A minibinder for ferrous iron transport protein A

Our target is ferrous iron transport protein A from Eubacteriales: MQSLWEMKVGESGTVKWMMGNSVVMEFLRRHEIKEGNLIRVFQKGKSGVIAGIGNRRFAIAGEVAERIKI

Our starting design is a 77-residue minibinder: QNNNERVELNFWFVIWGHKSEAEAEATKDRIVKALKELDPKLELLGVLYVKTKTGVGLVFRVKVKVSNKEVKEIFDQ

Folding the sequences together gives this model.
């Protein structure tokens, strides 16, 4: 099972489930990073990823991204 | 979307692992300053500090006209 952190640039995937602190995950869910949504990785750096869902963009640190399973 | 194309969008920054709220605020200030150098019309729309068992998480949102590549480069600093 792949995480958002392991996705390649240009790749899209459906969020299957998310692990970790419930306050953080509820925040992400309120902003469209939740199970069932299609997420695309636009850029990947050493510290995290630049991802998008629709017209929203997220700069997500690797520690958080690894908890979002695709 | 082209990663080199600047588009005015809402960007959320989600960054974990700070030792304190002051350290998280310094991270936010550094990133906002770098983004303002690219787009002086940047609007800071909100900031949230999240206390966890392992430290302080930072979530903030800006309205800014920058490219995905520019954001990645700043994020990596």
């Amino acid at each position: 099972m792949q995480s958002l952190w392991e996705m390649k640039v240009g790749e899209s995937g459906t969020v299957k489930w998310m692990m970790g602190n419930s306050v953080v995950m509820e925040f992400l869910r309120r902003h469209e990073i939740k199970e069932g949504n299609l997420i695309r990785v636009f850029q990947k750096g050493k510290s995290g990823v630049i991802a998008g869902i629709g017209n929203r963009r997220f700069a997500i640190a690797g520690e958080v991204a690894e908890r979002i399973k695709i | 979307q082209n990663n080199n194309e600047r588009v005015e969008l809402n960007f959320w920054f989600v960054i974990w692992g700070h030792k304190s709220e002051a350290e998280a605020e310094a991270t936010k200030d550094r990133i906002v300053k770098a983004l303002k150098e690219l787009d002086p019309k940047l609007e800071l729309l909100g900031v949230l500090y999240v206390k966890t068992k392992t430290g302080v998480g930072l979530v903030f949102r800006v309205k800014v006209k920058v490219s995905n590549k520019e954001v990645k480069e700043i994020f990596d600093q």

Let's look at the site. The binder's first strand pairs with a target strand through backbone hydrogen bonds to R57, A59 and A61. On one side lie the target's helical residues V23, V24, F27, H31 and V64. On the other, the binder's second helix covers target I50 and the loop from G45 to S47.

Nothing here is measured in a lab: both structures and outcomes are computed predictions. Every replacement is in the binder, and each mutant is compared with the baseline, the best design so far.

1. V to L at position 59: no predicted change in binding. This third-strand residue rests against target F27 either way, so the longer side chain finds no new partner. We keep valine.

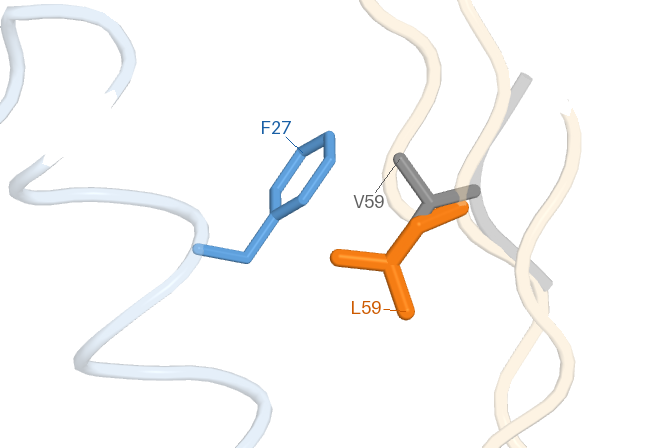
V to L at position 59 beside target F27, with the old side chain gray, the new one orange and the target's residues blue. The close-ups each come from a single predicted structure, whose polar contacts are dashed; some don't hold up in repeat predictions, and the text doesn't count them.

2. Next is G to T at position 57, and predicted affinity improves. Glycine, in the third strand, has no steady target contact, while threonine reaches target V24, which binder W16 stops touching. A side chain here may both cover that hydrophobic spot and steady the strand. Threonine joins the baseline.

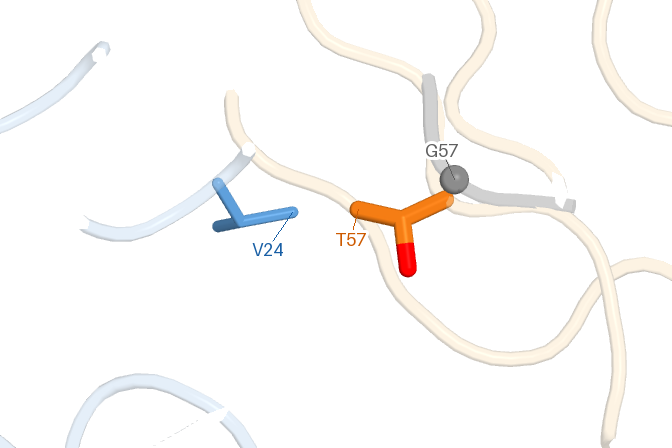
G to T at position 57, beside target V24.

3. With W to P at position 16 and R to E at position 61, the binder is predicted to hold more tightly. In the loop, proline keeps tryptophan's contacts with target E63 and V64 and adds A61. Binder position 61, in the third strand, has no steady target contact before or after. We cannot divide the credit, and both replacements go forward.

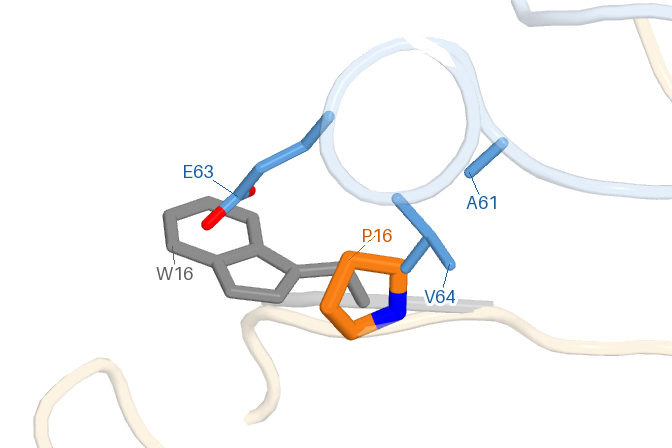
W to P at position 16, with target A61, E63 and V64.

4. K to M at position 72 leaves predicted binding neither stronger nor weaker. From the second helix, both side chains lie against target Q43, K44, G45 and I50. Methionine adds target V49, while contacts elsewhere come and go, including losses at target F42. Lysine stays.

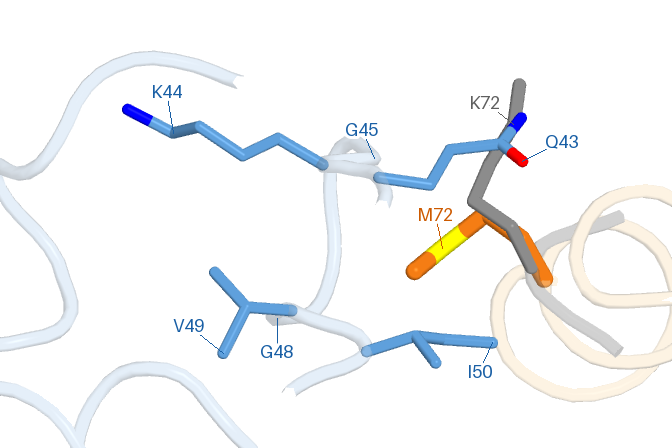
K to M at position 72, with target Q43, K44, G45, V49 and I50.

5. In terms of predicted binding, F to W at position 11 improves on the baseline. Phenylalanine in this first-strand position touches only target R57, whereas tryptophan also reaches I50 and F58. Its larger ring probably buries more of the sheet's hydrophobic surface. We carry it forward.

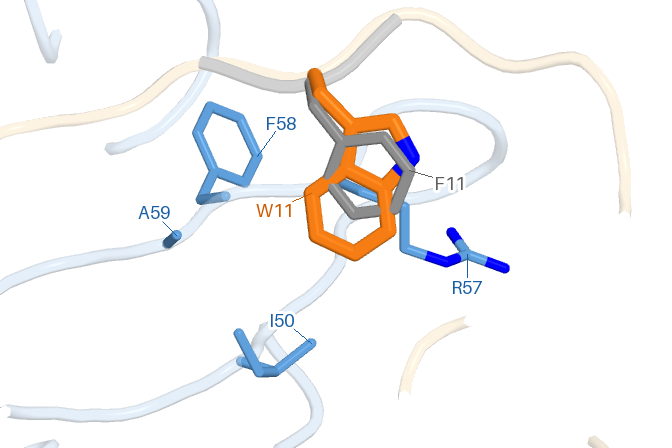
F to W at position 11, with target I50, R57, F58 and A59.

6. V to W at position 14: a worse binder, by prediction. Tryptophan preserves the first strand's backbone bonds to target A59 and A61 and the packing on I60 and V64, and adds L28 and I33. Those contacts alone don't explain the loss, though the ring may be too bulky here. Valine remains.

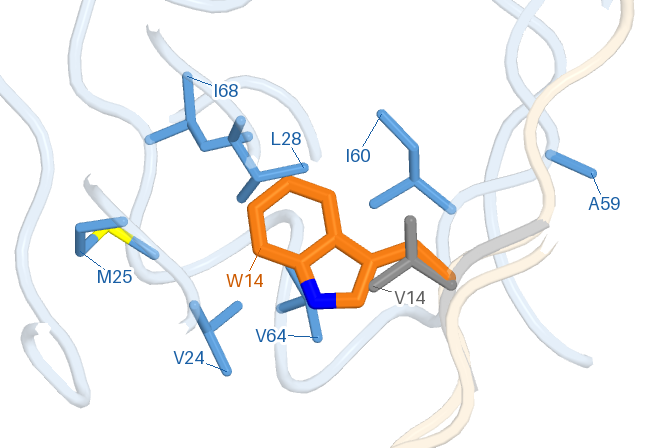
V to W at position 14, with target L28, A59, I60 and V64.

7. Now take P to N at position 16, where predicted affinity is maintained. Asparagine gives up target A61, still touches E63 and V64, and forms a hydrogen bond to E63. This loop apparently does not depend on proline's ring, but the baseline keeps it.

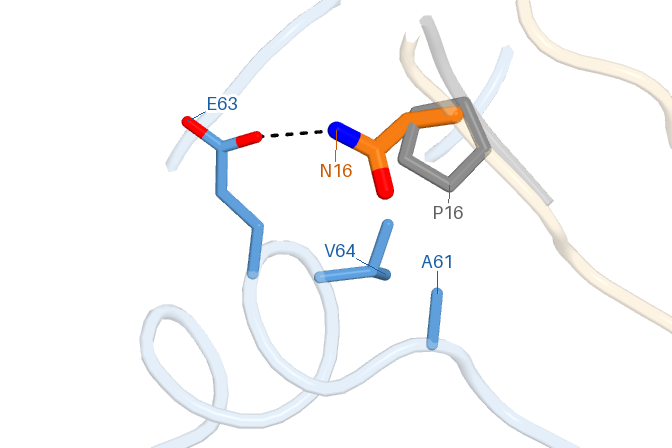
P to N at position 16, with target A61, E63 and V64.

8. Once we change D to L at position 76, the binder is expected to hold more loosely. Aspartate, on the second helix, hydrogen-bonds to the backbone of target K46 and S47. Leucine touches target G45 and S47 but cannot make those bonds, a likely reason for the drop. Binder W11 and K72 also lose some packing. We retain aspartate.

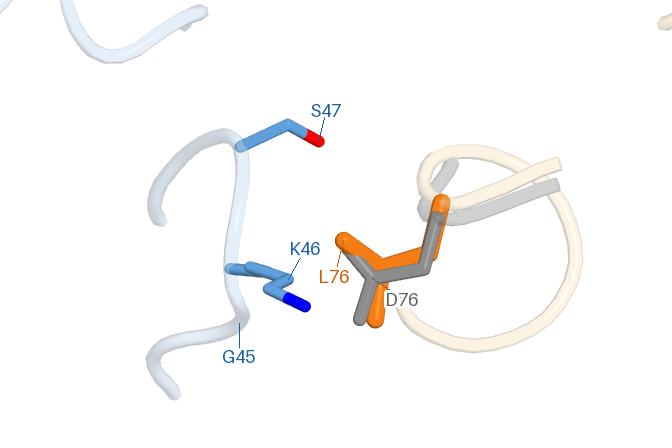
D to L at position 76, with target G45, K46 and S47.

9. T to Y at position 57 makes the binder neither more nor less potent in predicted binding. Tyrosine keeps the contact with target V24, reaches V64 and hydrogen-bonds to R67. Since the additions bring no clear gain, covering V24 may be enough. Threonine stays.

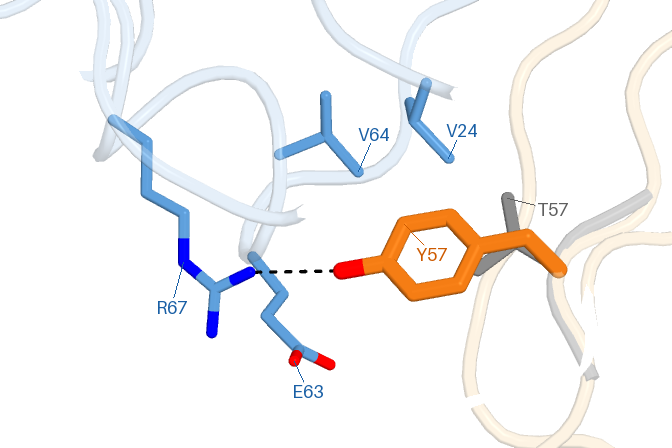
T to Y at position 57, with target V24, E63, V64 and R67.

10. For modelled binding, N to Q at position 10 is neither a gain nor a loss. This first-strand residue pairs with target R57 through its backbone, which either amino acid can do. The baseline is unchanged.

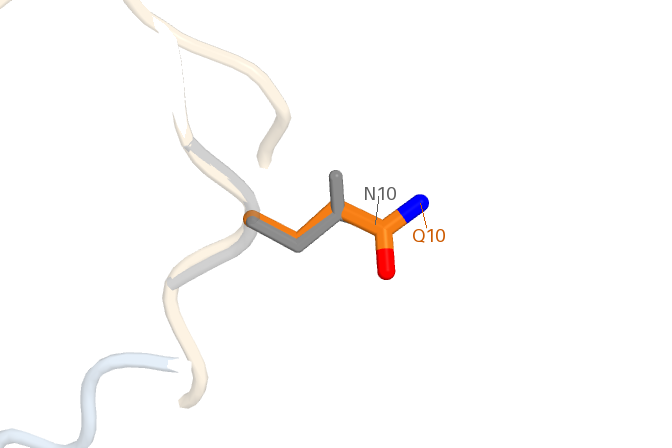
N to Q at position 10, with no target residue near enough to draw.

11. L to R at position 9, with D to N at position 76: no change in computed binding. In the first strand, arginine trades leucine's packing on target N55 for a hydrogen bond, but brings positive charge near target R57. Asparagine preserves the bonds to the backbone of target K46 and S47, suggesting that hydrogen bonding matters more there than charge. Neither replacement is kept.

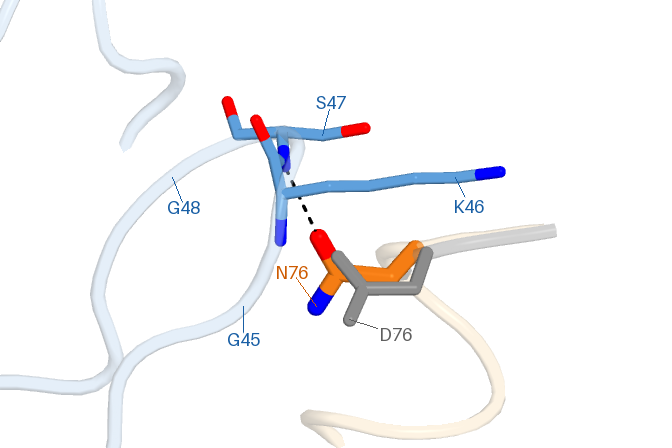
D to N at position 76, with target G45, K46, S47 and G48.

12. We come to W to D at position 11, and predicted affinity worsens sharply. Aspartate makes a salt bridge with target R57 but abandons I50 and F58, and binder N68 also leaves target I50. Charge pairing seems a poor substitute for broad hydrophobic cover. Tryptophan stays.

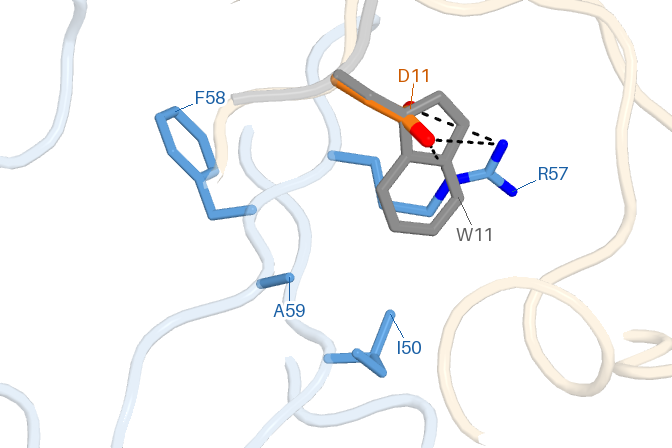
W to D at position 11, with target I50, R57, F58 and A59.

13. With W to Q at position 12 and V to E at position 14, the binder is predicted to hold far more loosely. Glutamine loses the packing on target F27, H31 and F58 and the backbone bond to R57. Glutamate gains a salt bridge to target R67, but loses valine's packing and its backbone bonds to A59 and A61. Together they appear to undo much of the strand pairing, and we keep neither.

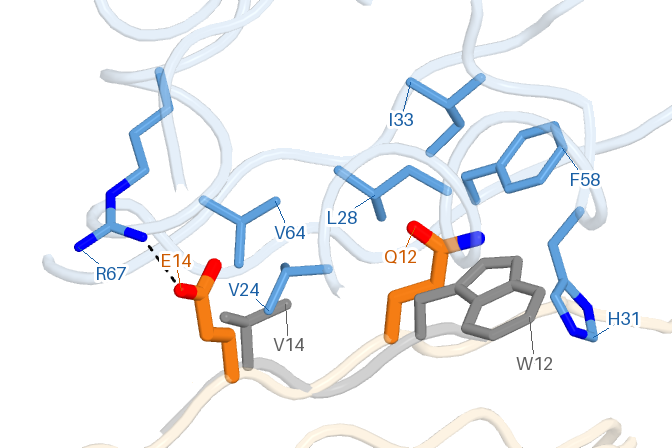
W to Q at position 12 and V to E at position 14, with the old binder laid onto the new pose near target H31, F58, V64 and R67.

14. Q to L at position 1, with V to S at position 50, leaves expected binding about as strong as before. At the binder's tip, leucine keeps target F42 and adds R40. In the second strand, serine only grazes target V23 and V24, where valine sits against them. The effects could be small or could cancel, and the baseline stands.

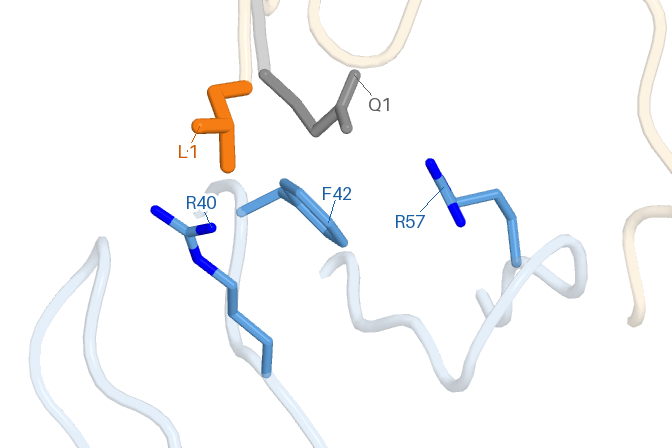
Q to L at position 1, with target R40, F42 and R57.

15. In predicted binding, W to I at position 12 is a step up from the baseline. Isoleucine gives up target F27 but keeps H31, F58 and the backbone bonds to R57 and A59. Binder E61 also gains a hydrogen bond to target H31. A compact, beta-branched side chain may suit the strand and leave its neighbours room. Isoleucine goes forward.

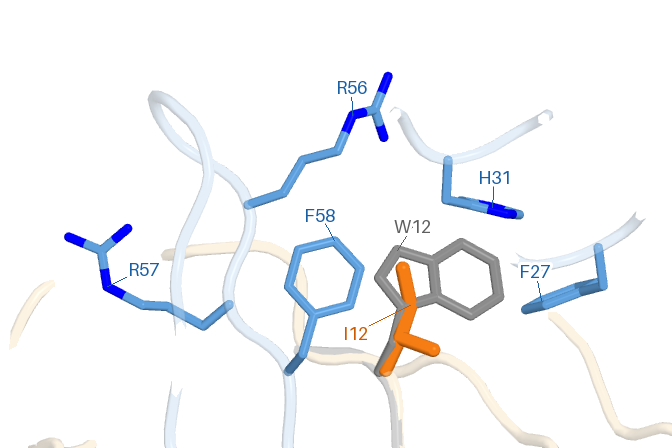
W to I at position 12, with target F27, H31, R57 and F58.

16. V to E at position 14, with K to T at position 69: weaker predicted binding. Glutamate keeps the backbone pairing but exchanges target V64 for L28. Threonine, in the second helix, hydrogen-bonds to target Q43, which lysine only brushes. A charge in hydrophobic surroundings is a plausible cost, although this mutant doesn't isolate it. Both are set aside.

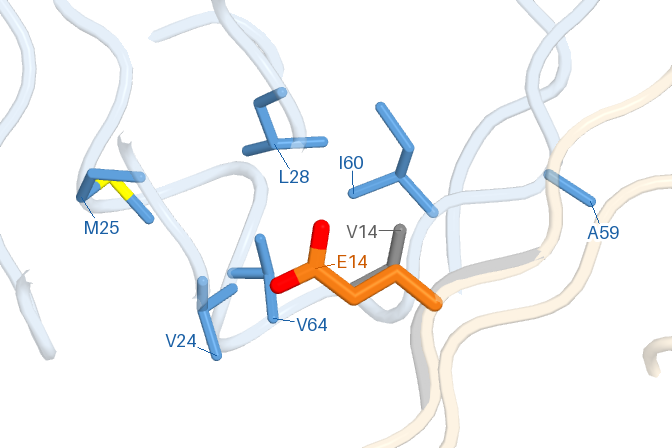
V to E at position 14, with target L28, A59, I60 and V64.

17. Consider I to T at position 12, where predicted affinity holds steady. Threonine loses target H31 but retains F58 and the backbone pairing, while binder E61 gains a salt bridge to target R56. Threonine is also beta-branched, which fits the idea that shape matters here. We keep isoleucine.

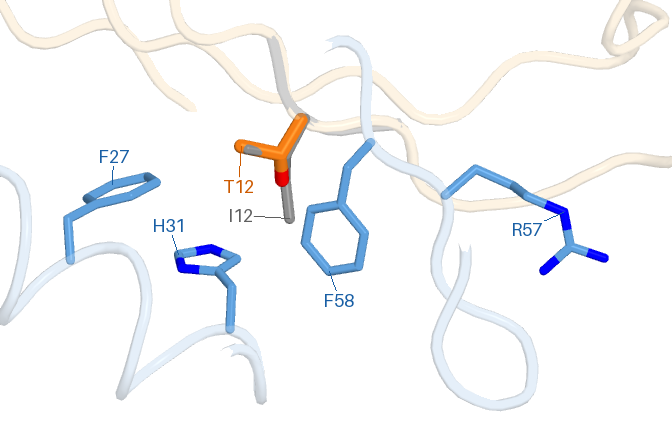
I to T at position 12, with target F27, H31, R57 and F58.

The best design overall is mutant 15, which differs from the start by carrying W11, I12, P16, T57 and E61. It is predicted to bind far better than the starting design, with a confidently modelled interface.

Here is its sequence: QNNNERVELNWIFVIPGHKSEAEAEATKDRIVKALKELDPKLELLGVLYVKTKTGVTLVFEVKVKVSNKEVKEIFDQ

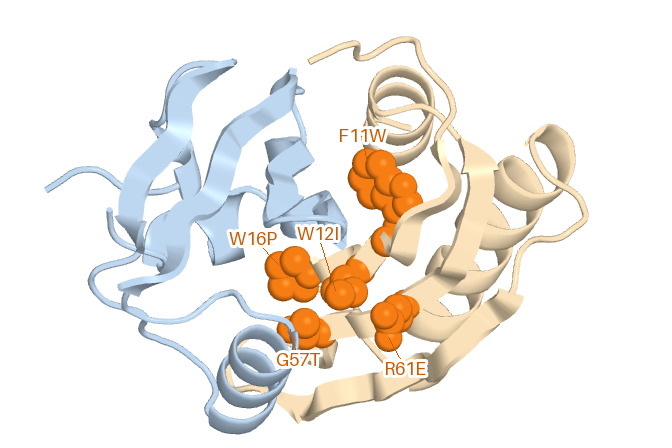
The whole final complex, with the target pale blue, the binder pale orange and side chains that differ from the start as orange spheres.

So what does this target want? The predictions favor a binder strand whose positions 10, 12 and 14 pair with the backbone of target R57, A59 and A61. Along that strand, they favor a large aromatic at 11, a compact beta-branched residue at 12 and a small hydrophobic valine at 14. Binder position 57 does better with a side chain reaching target V24, and binder position 76 with one that can hydrogen-bond to the backbone of target K46 and S47. Binder P16 and E61 are supported as a pair.

The predictions argue against aspartate at binder position 11, tryptophan and probably charge at 14, and leucine at 76. Extra contacts or a new salt bridge do not by themselves improve predicted binding, so preserve the strand pairing and the hydrophobic cover beside it first.